Biochemist: The target is a hemerythrin HHE cation-binding domain protein from Propionispora, possibly just one domain of it. Where does our 80-residue minibinder sit?

Structural biologist: On a largely helical surface mixing nonpolar patches with charged side chains. All structures and binding effects here are computed, not measured.

Biochemist: The target sequence is: MIDKNTINRQHDEIKQLLAAIGGYRSLDNITENAFKISLLLGQLAGKINIHLLHEDKYVYPDLQKHQDAKVKEASLRFMREMGGLVNAFTAFKGKYMSAPAIKADPAGFMQERDLVFKAIAERIKKEDHSLYSLVG

The starting binder, our initial working design, is: QPPPPDDDADEERALKRAYAEQFKRGIPDITDDPKTAESARRAIERLVRDPNMSADAFFSAAERLLASLGGGDYLRFLLQ

A model of the two together, with the target as the first chain:
Amino acid sequence: MIDKNTINRQHDEIKQLLAAIGGYRSLDNITENAFKISLLLGQLAGKINIHLLHEDKYVYPDLQKHQDAKVKEASLRFMREMGGLVNAFTAFKGKYMSAPAIKADPAGFMQERDLVFKAIAERIKKEDHSLYSLVG
Amino acid sequence: QPPPPDDDADEERALKRAYAEQFKRGIPDITDDPKTAESARRAIERLVRDPNMSADAFFSAAERLLASLGGGDYLRFLLQ
């Protein structure tokens, strides 16, 4: 059985970190706080990973056993889309998950952060409104 | 010659710790077996203490360790 309380807590924790890191809005502010930003990114990366593992263990197996073909099709679509997001976040981490990397290109960090964080936020929204609404 | 990267090494250790603490706090979300949870916490601590392991290498190793606790085949494939 899907534990929506755990899902909602995990989503809230991720959204709080997206907001905290996304609040650094100038190149000077990013450069001056690069270490703190990298530390927050590590916290975010850990929370995203646990959320993905939780969904893999406790959510998708149940959706794949669902008798309604529309629920199974939606879950397959969500799993396929997850791969692209995981790849994008992994590439972003590999590029910017250190203070020296952020300081070396704060404008690039800000631009790629905004793209990846928007994708993460949109995925959470789709999970809440499209996937988890189907199972009730 | 560039100076030694002491600040970079300190920052990388702090980043590995941030990863490790998030993974450890999340273990109850991926297993309800106390023996498995304790073993995973110990394994993550051994990984984060390895001074020769980069933050990227640590994250990958911790992901693989935690995926073995109960991930489905789809996410395990994506995390390789």

Is the variant swapping binder glutamate 11 to valine predicted to bind less well?

Structural biologist: Yes, far less well. Glu11, in the first helix, rests against target Phe35. Valine is perhaps too short, as it makes no lasting contact. Binder Gly72 also loses a backbone hydrogen bond to target Asp56.

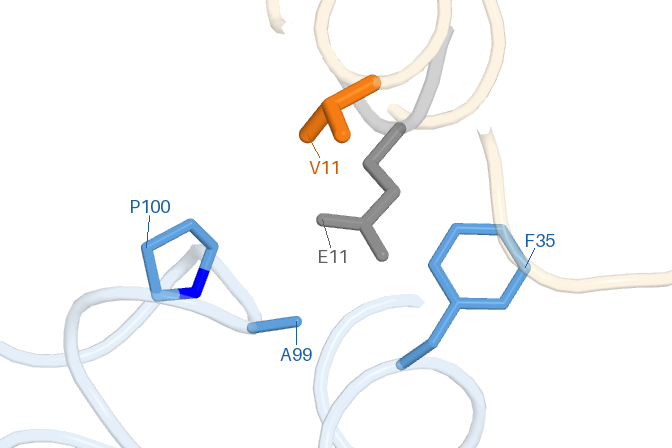
Glutamate 11 to valine near target Phe35, Ala99 and Pro100, with the old side chain gray, the new orange and target residues blue. Each close-up shows one of several predicted models, with close polar atoms joined by dashes; the description keeps to bonds found in a majority of the models.

Biochemist: Can glycine 26 to alanine, in the same helix, out-bind the working design?

Structural biologist: No, it is predicted to fall far short. Glycine only grazes target Ile50, whereas alanine presses against it. The binder shifts, and its Tyr19 leaves target Gly42 and Met97, suggesting little room for even a methyl group.

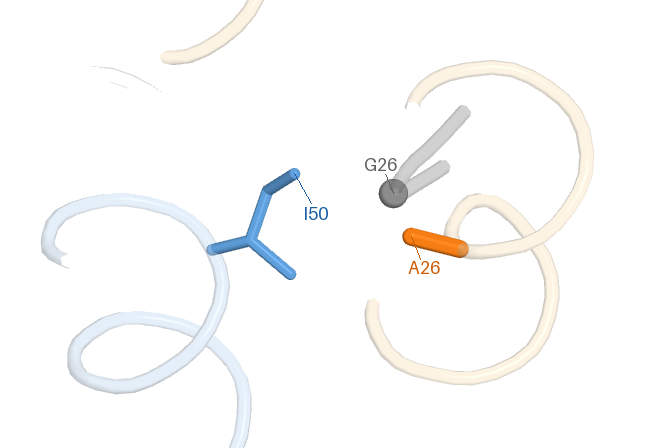
Glycine 26 to alanine beside target Ile50.

Biochemist: Is the binder improved by leucine 78 to threonine, in the fourth helix?

Structural biologist: It appears not; predicted binding hardly changes. Threonine sits against target Gly83, which leucine only brushes. Binder Leu79 gains target Val86 while binder Leu75 loses packing against target Asp56, so the changes may cancel. Leucine stays.

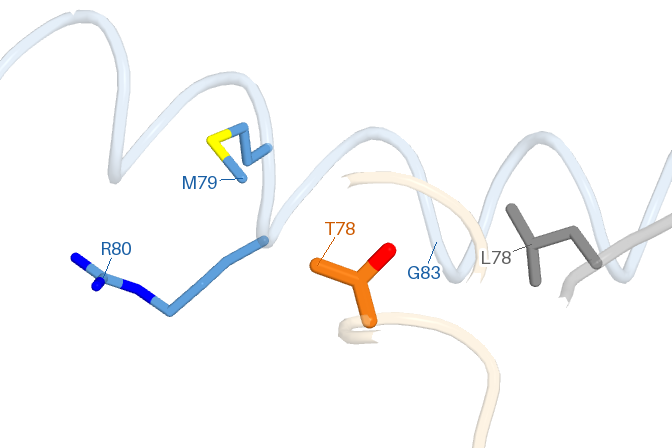
Leucine 78 to threonine near target Met79, Arg80 and Gly83, with the old binder overlaid on the new pose.

Biochemist: Is binding better after phenylalanine 23 to alanine, or not?

Structural biologist: It's predicted to be far worse. This first-helix ring covers target Gly46 and Asn49, and with alanine no reliable placement emerges. A target glycine leaves a hollow that a large ring probably fills well.

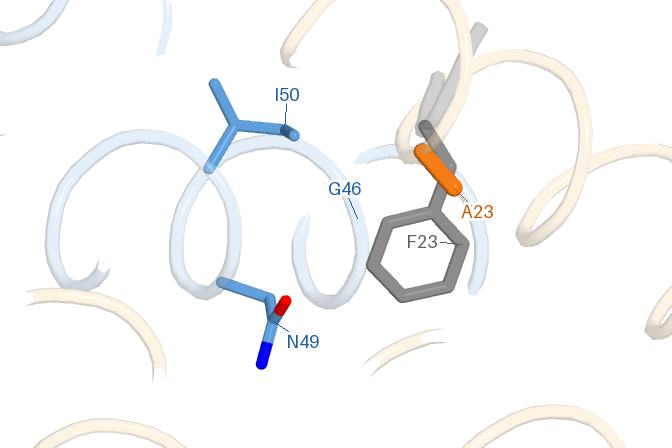
Phenylalanine 23 to alanine, overlaid on the earlier pose near target Gly46, Asn49 and Ile50.

Biochemist: If the working design acquires isoleucine 30 to glutamate, which way would binding move?

Structural biologist: Sharply downward, most likely. Ile30, also in the first helix, nestles against target Ile50, Leu53 and His54, with a backbone hydrogen bond to Lys57. The variant has no dependable pose, plausibly because burying a charge on that greasy patch is costly.

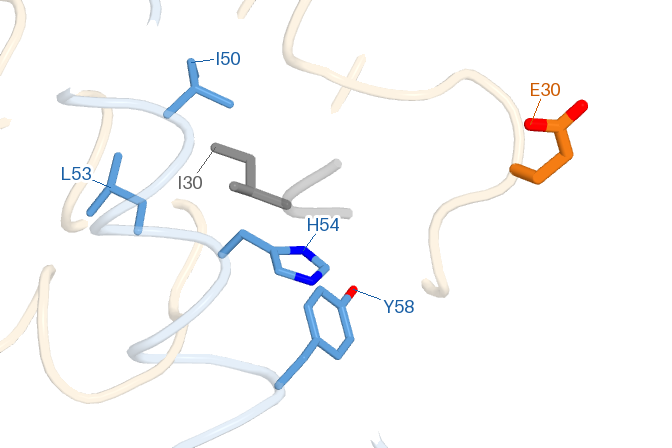
Isoleucine 30 to glutamate, overlaid on the earlier pose near target Ile50, Leu53 and His54.

Biochemist: Is leucine 15 to valine, in the first helix, an improvement or a regression?

Structural biologist: A predicted improvement. Leucine touches target Leu39 and Met97; valine keeps Met97 and trades Leu39 for Ser38. A shorter nonpolar side chain may let the helix settle more comfortably. Val15 joins the working design.

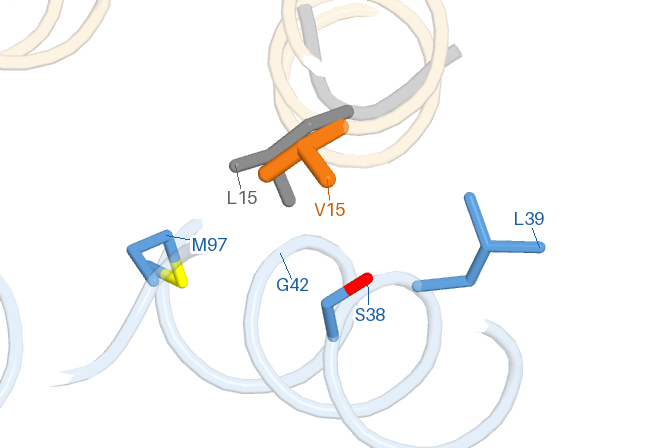
Leucine 15 to valine near target Ser38, Leu39 and Met97.

Biochemist: Does phenylalanine 23 to proline weaken predicted binding?

Structural biologist: Yes, greatly. In the working design the ring now leans on target Ile50, and with proline the placement becomes uncertain. Proline can distort a helix, but alanine fares badly too, so ring loss may be explanation enough.

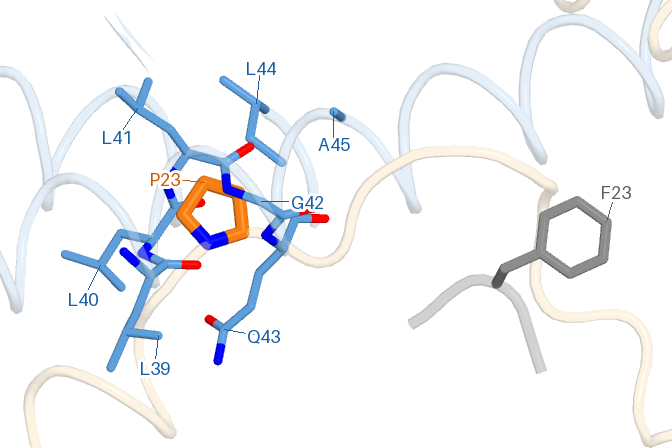
Phenylalanine 23 to proline, overlaid on the earlier pose near target Leu39 through Ala45.

Biochemist: Can proline 5 to methionine out-bind the working design?

Structural biologist: No, it falls short in the prediction. Pro5, in the opening loop, lies against target Phe35, while methionine finds no stable contact. Binder Phe59 also leaves target Met97. Proline's rigidity may help hold the loop against the aromatic ring.

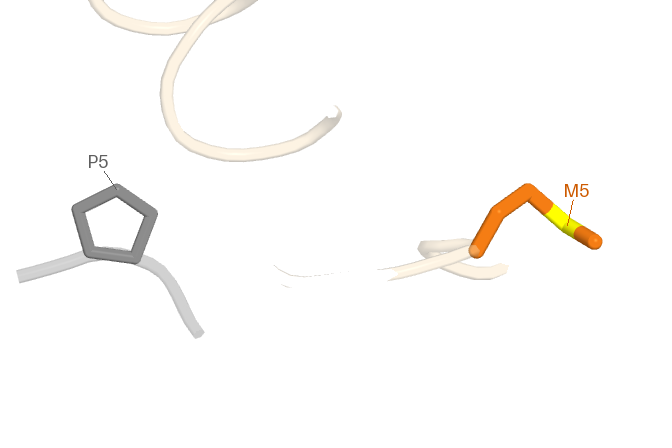
Proline 5 to methionine, with the old binder overlaid on the new pose and no target residue close enough to draw.

Biochemist: Is the binder improved by tyrosine 19 to lysine?

Structural biologist: It appears not; predicted binding worsens severely. From the first helix, tyrosine spreads over target Gly42, Ala45 and Gly46 and hydrogen-bonds to Asn49. Lysine yields no trustworthy pose. That shallow surface probably suits a flat ring better than a flexible, charged chain.

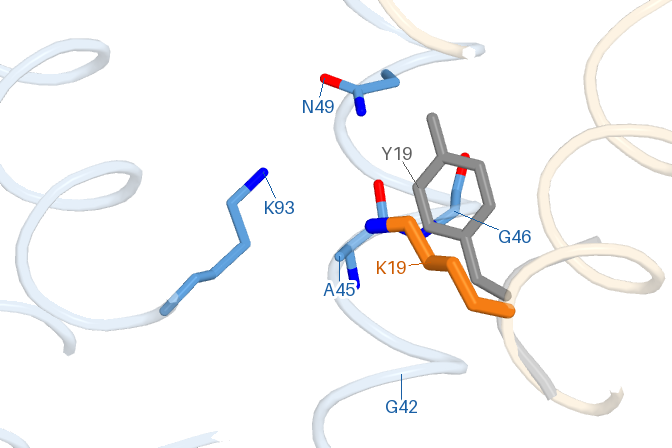
Tyrosine 19 to lysine, overlaid on the earlier pose near target Gly42, Ala45, Gly46 and Asn49.

Biochemist: Is binding better after valine 15 to histidine, or not?

Structural biologist: The prediction is much worse. Histidine reaches target Leu39 but gives up valine's contacts with Ser38 and Met97. Its ring may be too bulky or polar here.

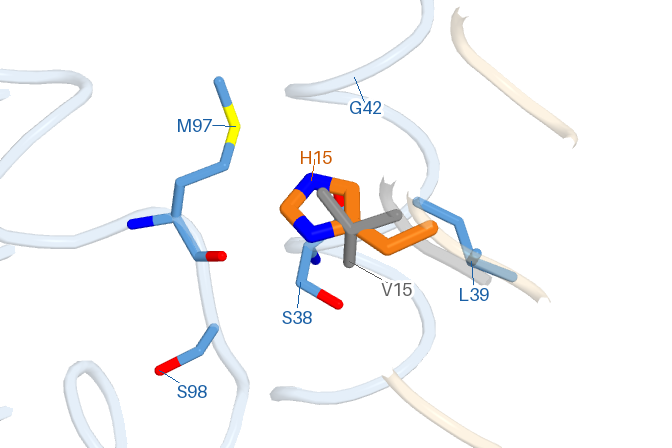
Valine 15 to histidine near target Ser38, Leu39 and Met97.

Biochemist: And where would valine 15 to alanine move binding?

Structural biologist: Probably nowhere; the prediction stays about flat. Alanine also exchanges target Ser38 and Met97 for Leu39, so that exchange alone can't explain histidine's result. The binder repositions, its Asp8 and Glu12 meeting target Phe35, which may compensate. Valine stays.

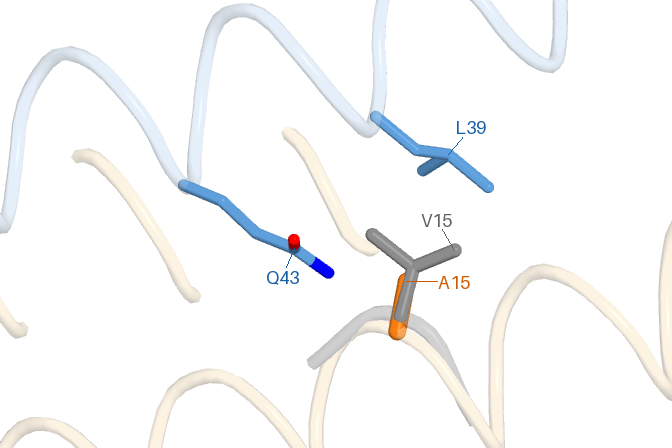
Valine 15 to alanine near target Leu39 and Gln43, with the old binder overlaid on the new pose.

Biochemist: Is leucine 69 to methionine, in the third helix, an improvement or a regression?

Structural biologist: A predicted regression. Leu69 hydrogen-bonds through its backbone to target Lys57, which methionine scarcely reaches. Both residues offer the same backbone groups, so the effect is presumably indirect, with branched leucine positioning the helix better.

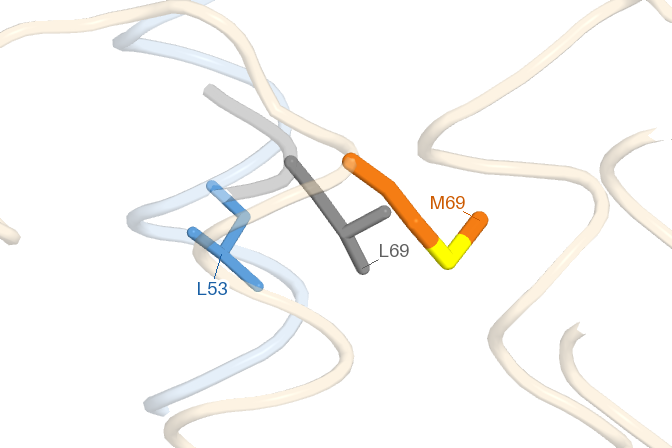
Leucine 69 to methionine beside target Leu53.

Biochemist: Is the variant with valine 15 to asparagine expected to bind less well?

Structural biologist: Yes, far less well. Valine's seat against target Ser38 and Met97 gives way to an unresolved placement. Asparagine is close to valine in size, so its polarity is a likelier cause than bulk.

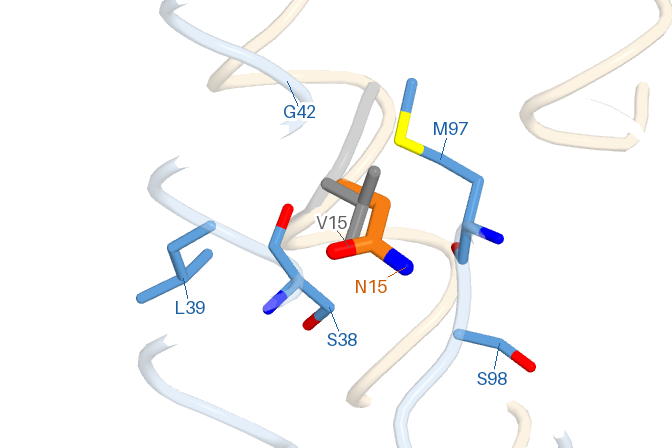
Valine 15 to asparagine, overlaid on the earlier pose near target Ser38, Leu39 and Met97.

Biochemist: Can arginine 25 to glutamate, in the first helix, out-bind the working design?

Structural biologist: Yes, by the prediction it can. Arginine has no steady partner, whereas glutamate forms a salt bridge with target Lys47, likely replacing repulsion with attraction. Binder Gly71 and Tyr74 gain hydrogen bonds to target Asp56 and Glu55, respectively, though Tyr19 slips off target Gly42 and Ile30 loses its bond to target Lys57. The swap is carried forward.

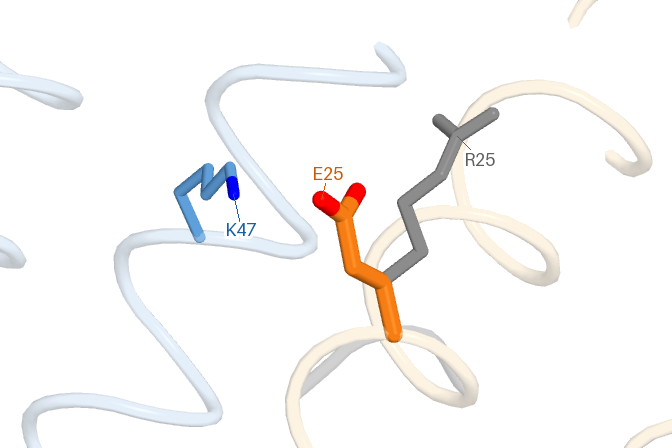
Arginine 25 to glutamate beside target Lys47.

Biochemist: Is this updated binder improved by phenylalanine 23 to serine?

Structural biologist: It appears not; predicted binding drops steeply. The ring that meets target Ile50 is gone, and again no convincing pose emerges. Like alanine and proline, serine probably covers too little surface.

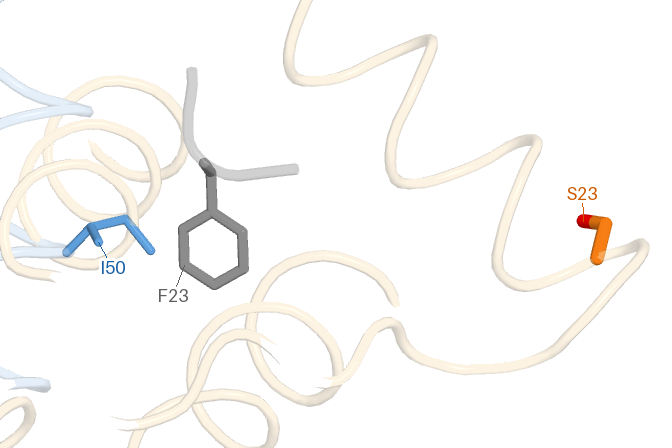
Phenylalanine 23 to serine, overlaid on the earlier pose beside target Ile50.

Biochemist: Is binding better after tyrosine 74 to phenylalanine, or not?

Structural biologist: It's predicted to be worse. Either ring, projecting from the fourth helix, contacts target Glu55, Asp56, Tyr60, Met79 and Met82, but only tyrosine hydrogen-bonds to Glu55. That points to the hydroxyl, and binder Tyr19 regaining target Gly42 doesn't make up for it.

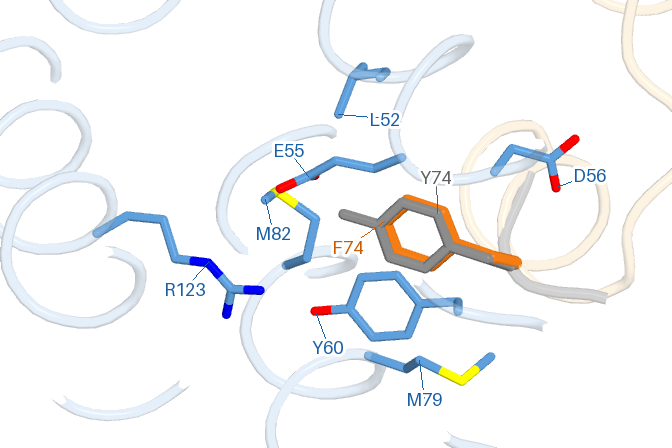
Tyrosine 74 to phenylalanine near target Glu55, Asp56, Tyr60, Met79 and Met82.

Biochemist: Which design comes out best across these steps?

Structural biologist: The one combining leucine 15 to valine with arginine 25 to glutamate. It is predicted to bind far better than the start, with a confidently modelled interface.

Its sequence is: QPPPPDDDADEERAVKRAYAEQFKEGIPDITDDPKTAESARRAIERLVRDPNMSADAFFSAAERLLASLGGGDYLRFLLQ

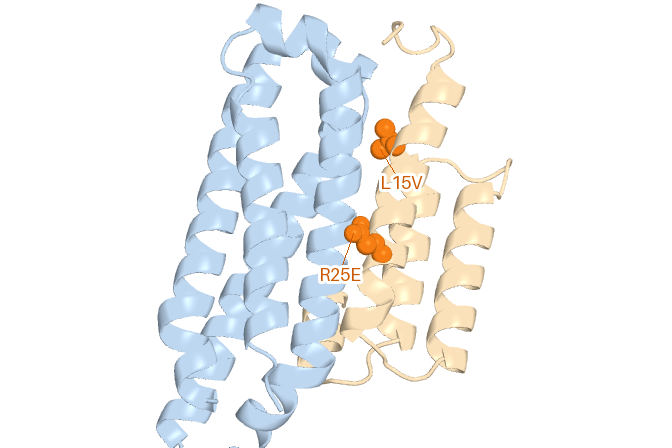
The whole final complex, with the target pale blue, the binder pale orange and side chains differing from the start as orange spheres.

Biochemist: So what does this target want from a binder?

Structural biologist: The predictions favor a first helix with aromatic Tyr19 and Phe23 over the target's Ala45-to-Ile50 stretch, and nonpolar Ile30 on target Ile50, Leu53 and His54. Binder position 15 does best small and nonpolar, position 25 acidic opposite target Lys47, and position 26 as glycine. Binder Pro5 and Glu11, both seen against target Phe35, are worth keeping. So are Leu69, whose backbone meets target Lys57, and Tyr74, whose hydroxyl meets target Glu55. Binder position 78 tolerates threonine.

They disfavor removing the rings at 19 or 23, crowding 26, putting a polar side chain at 15, or placing a charge at 30.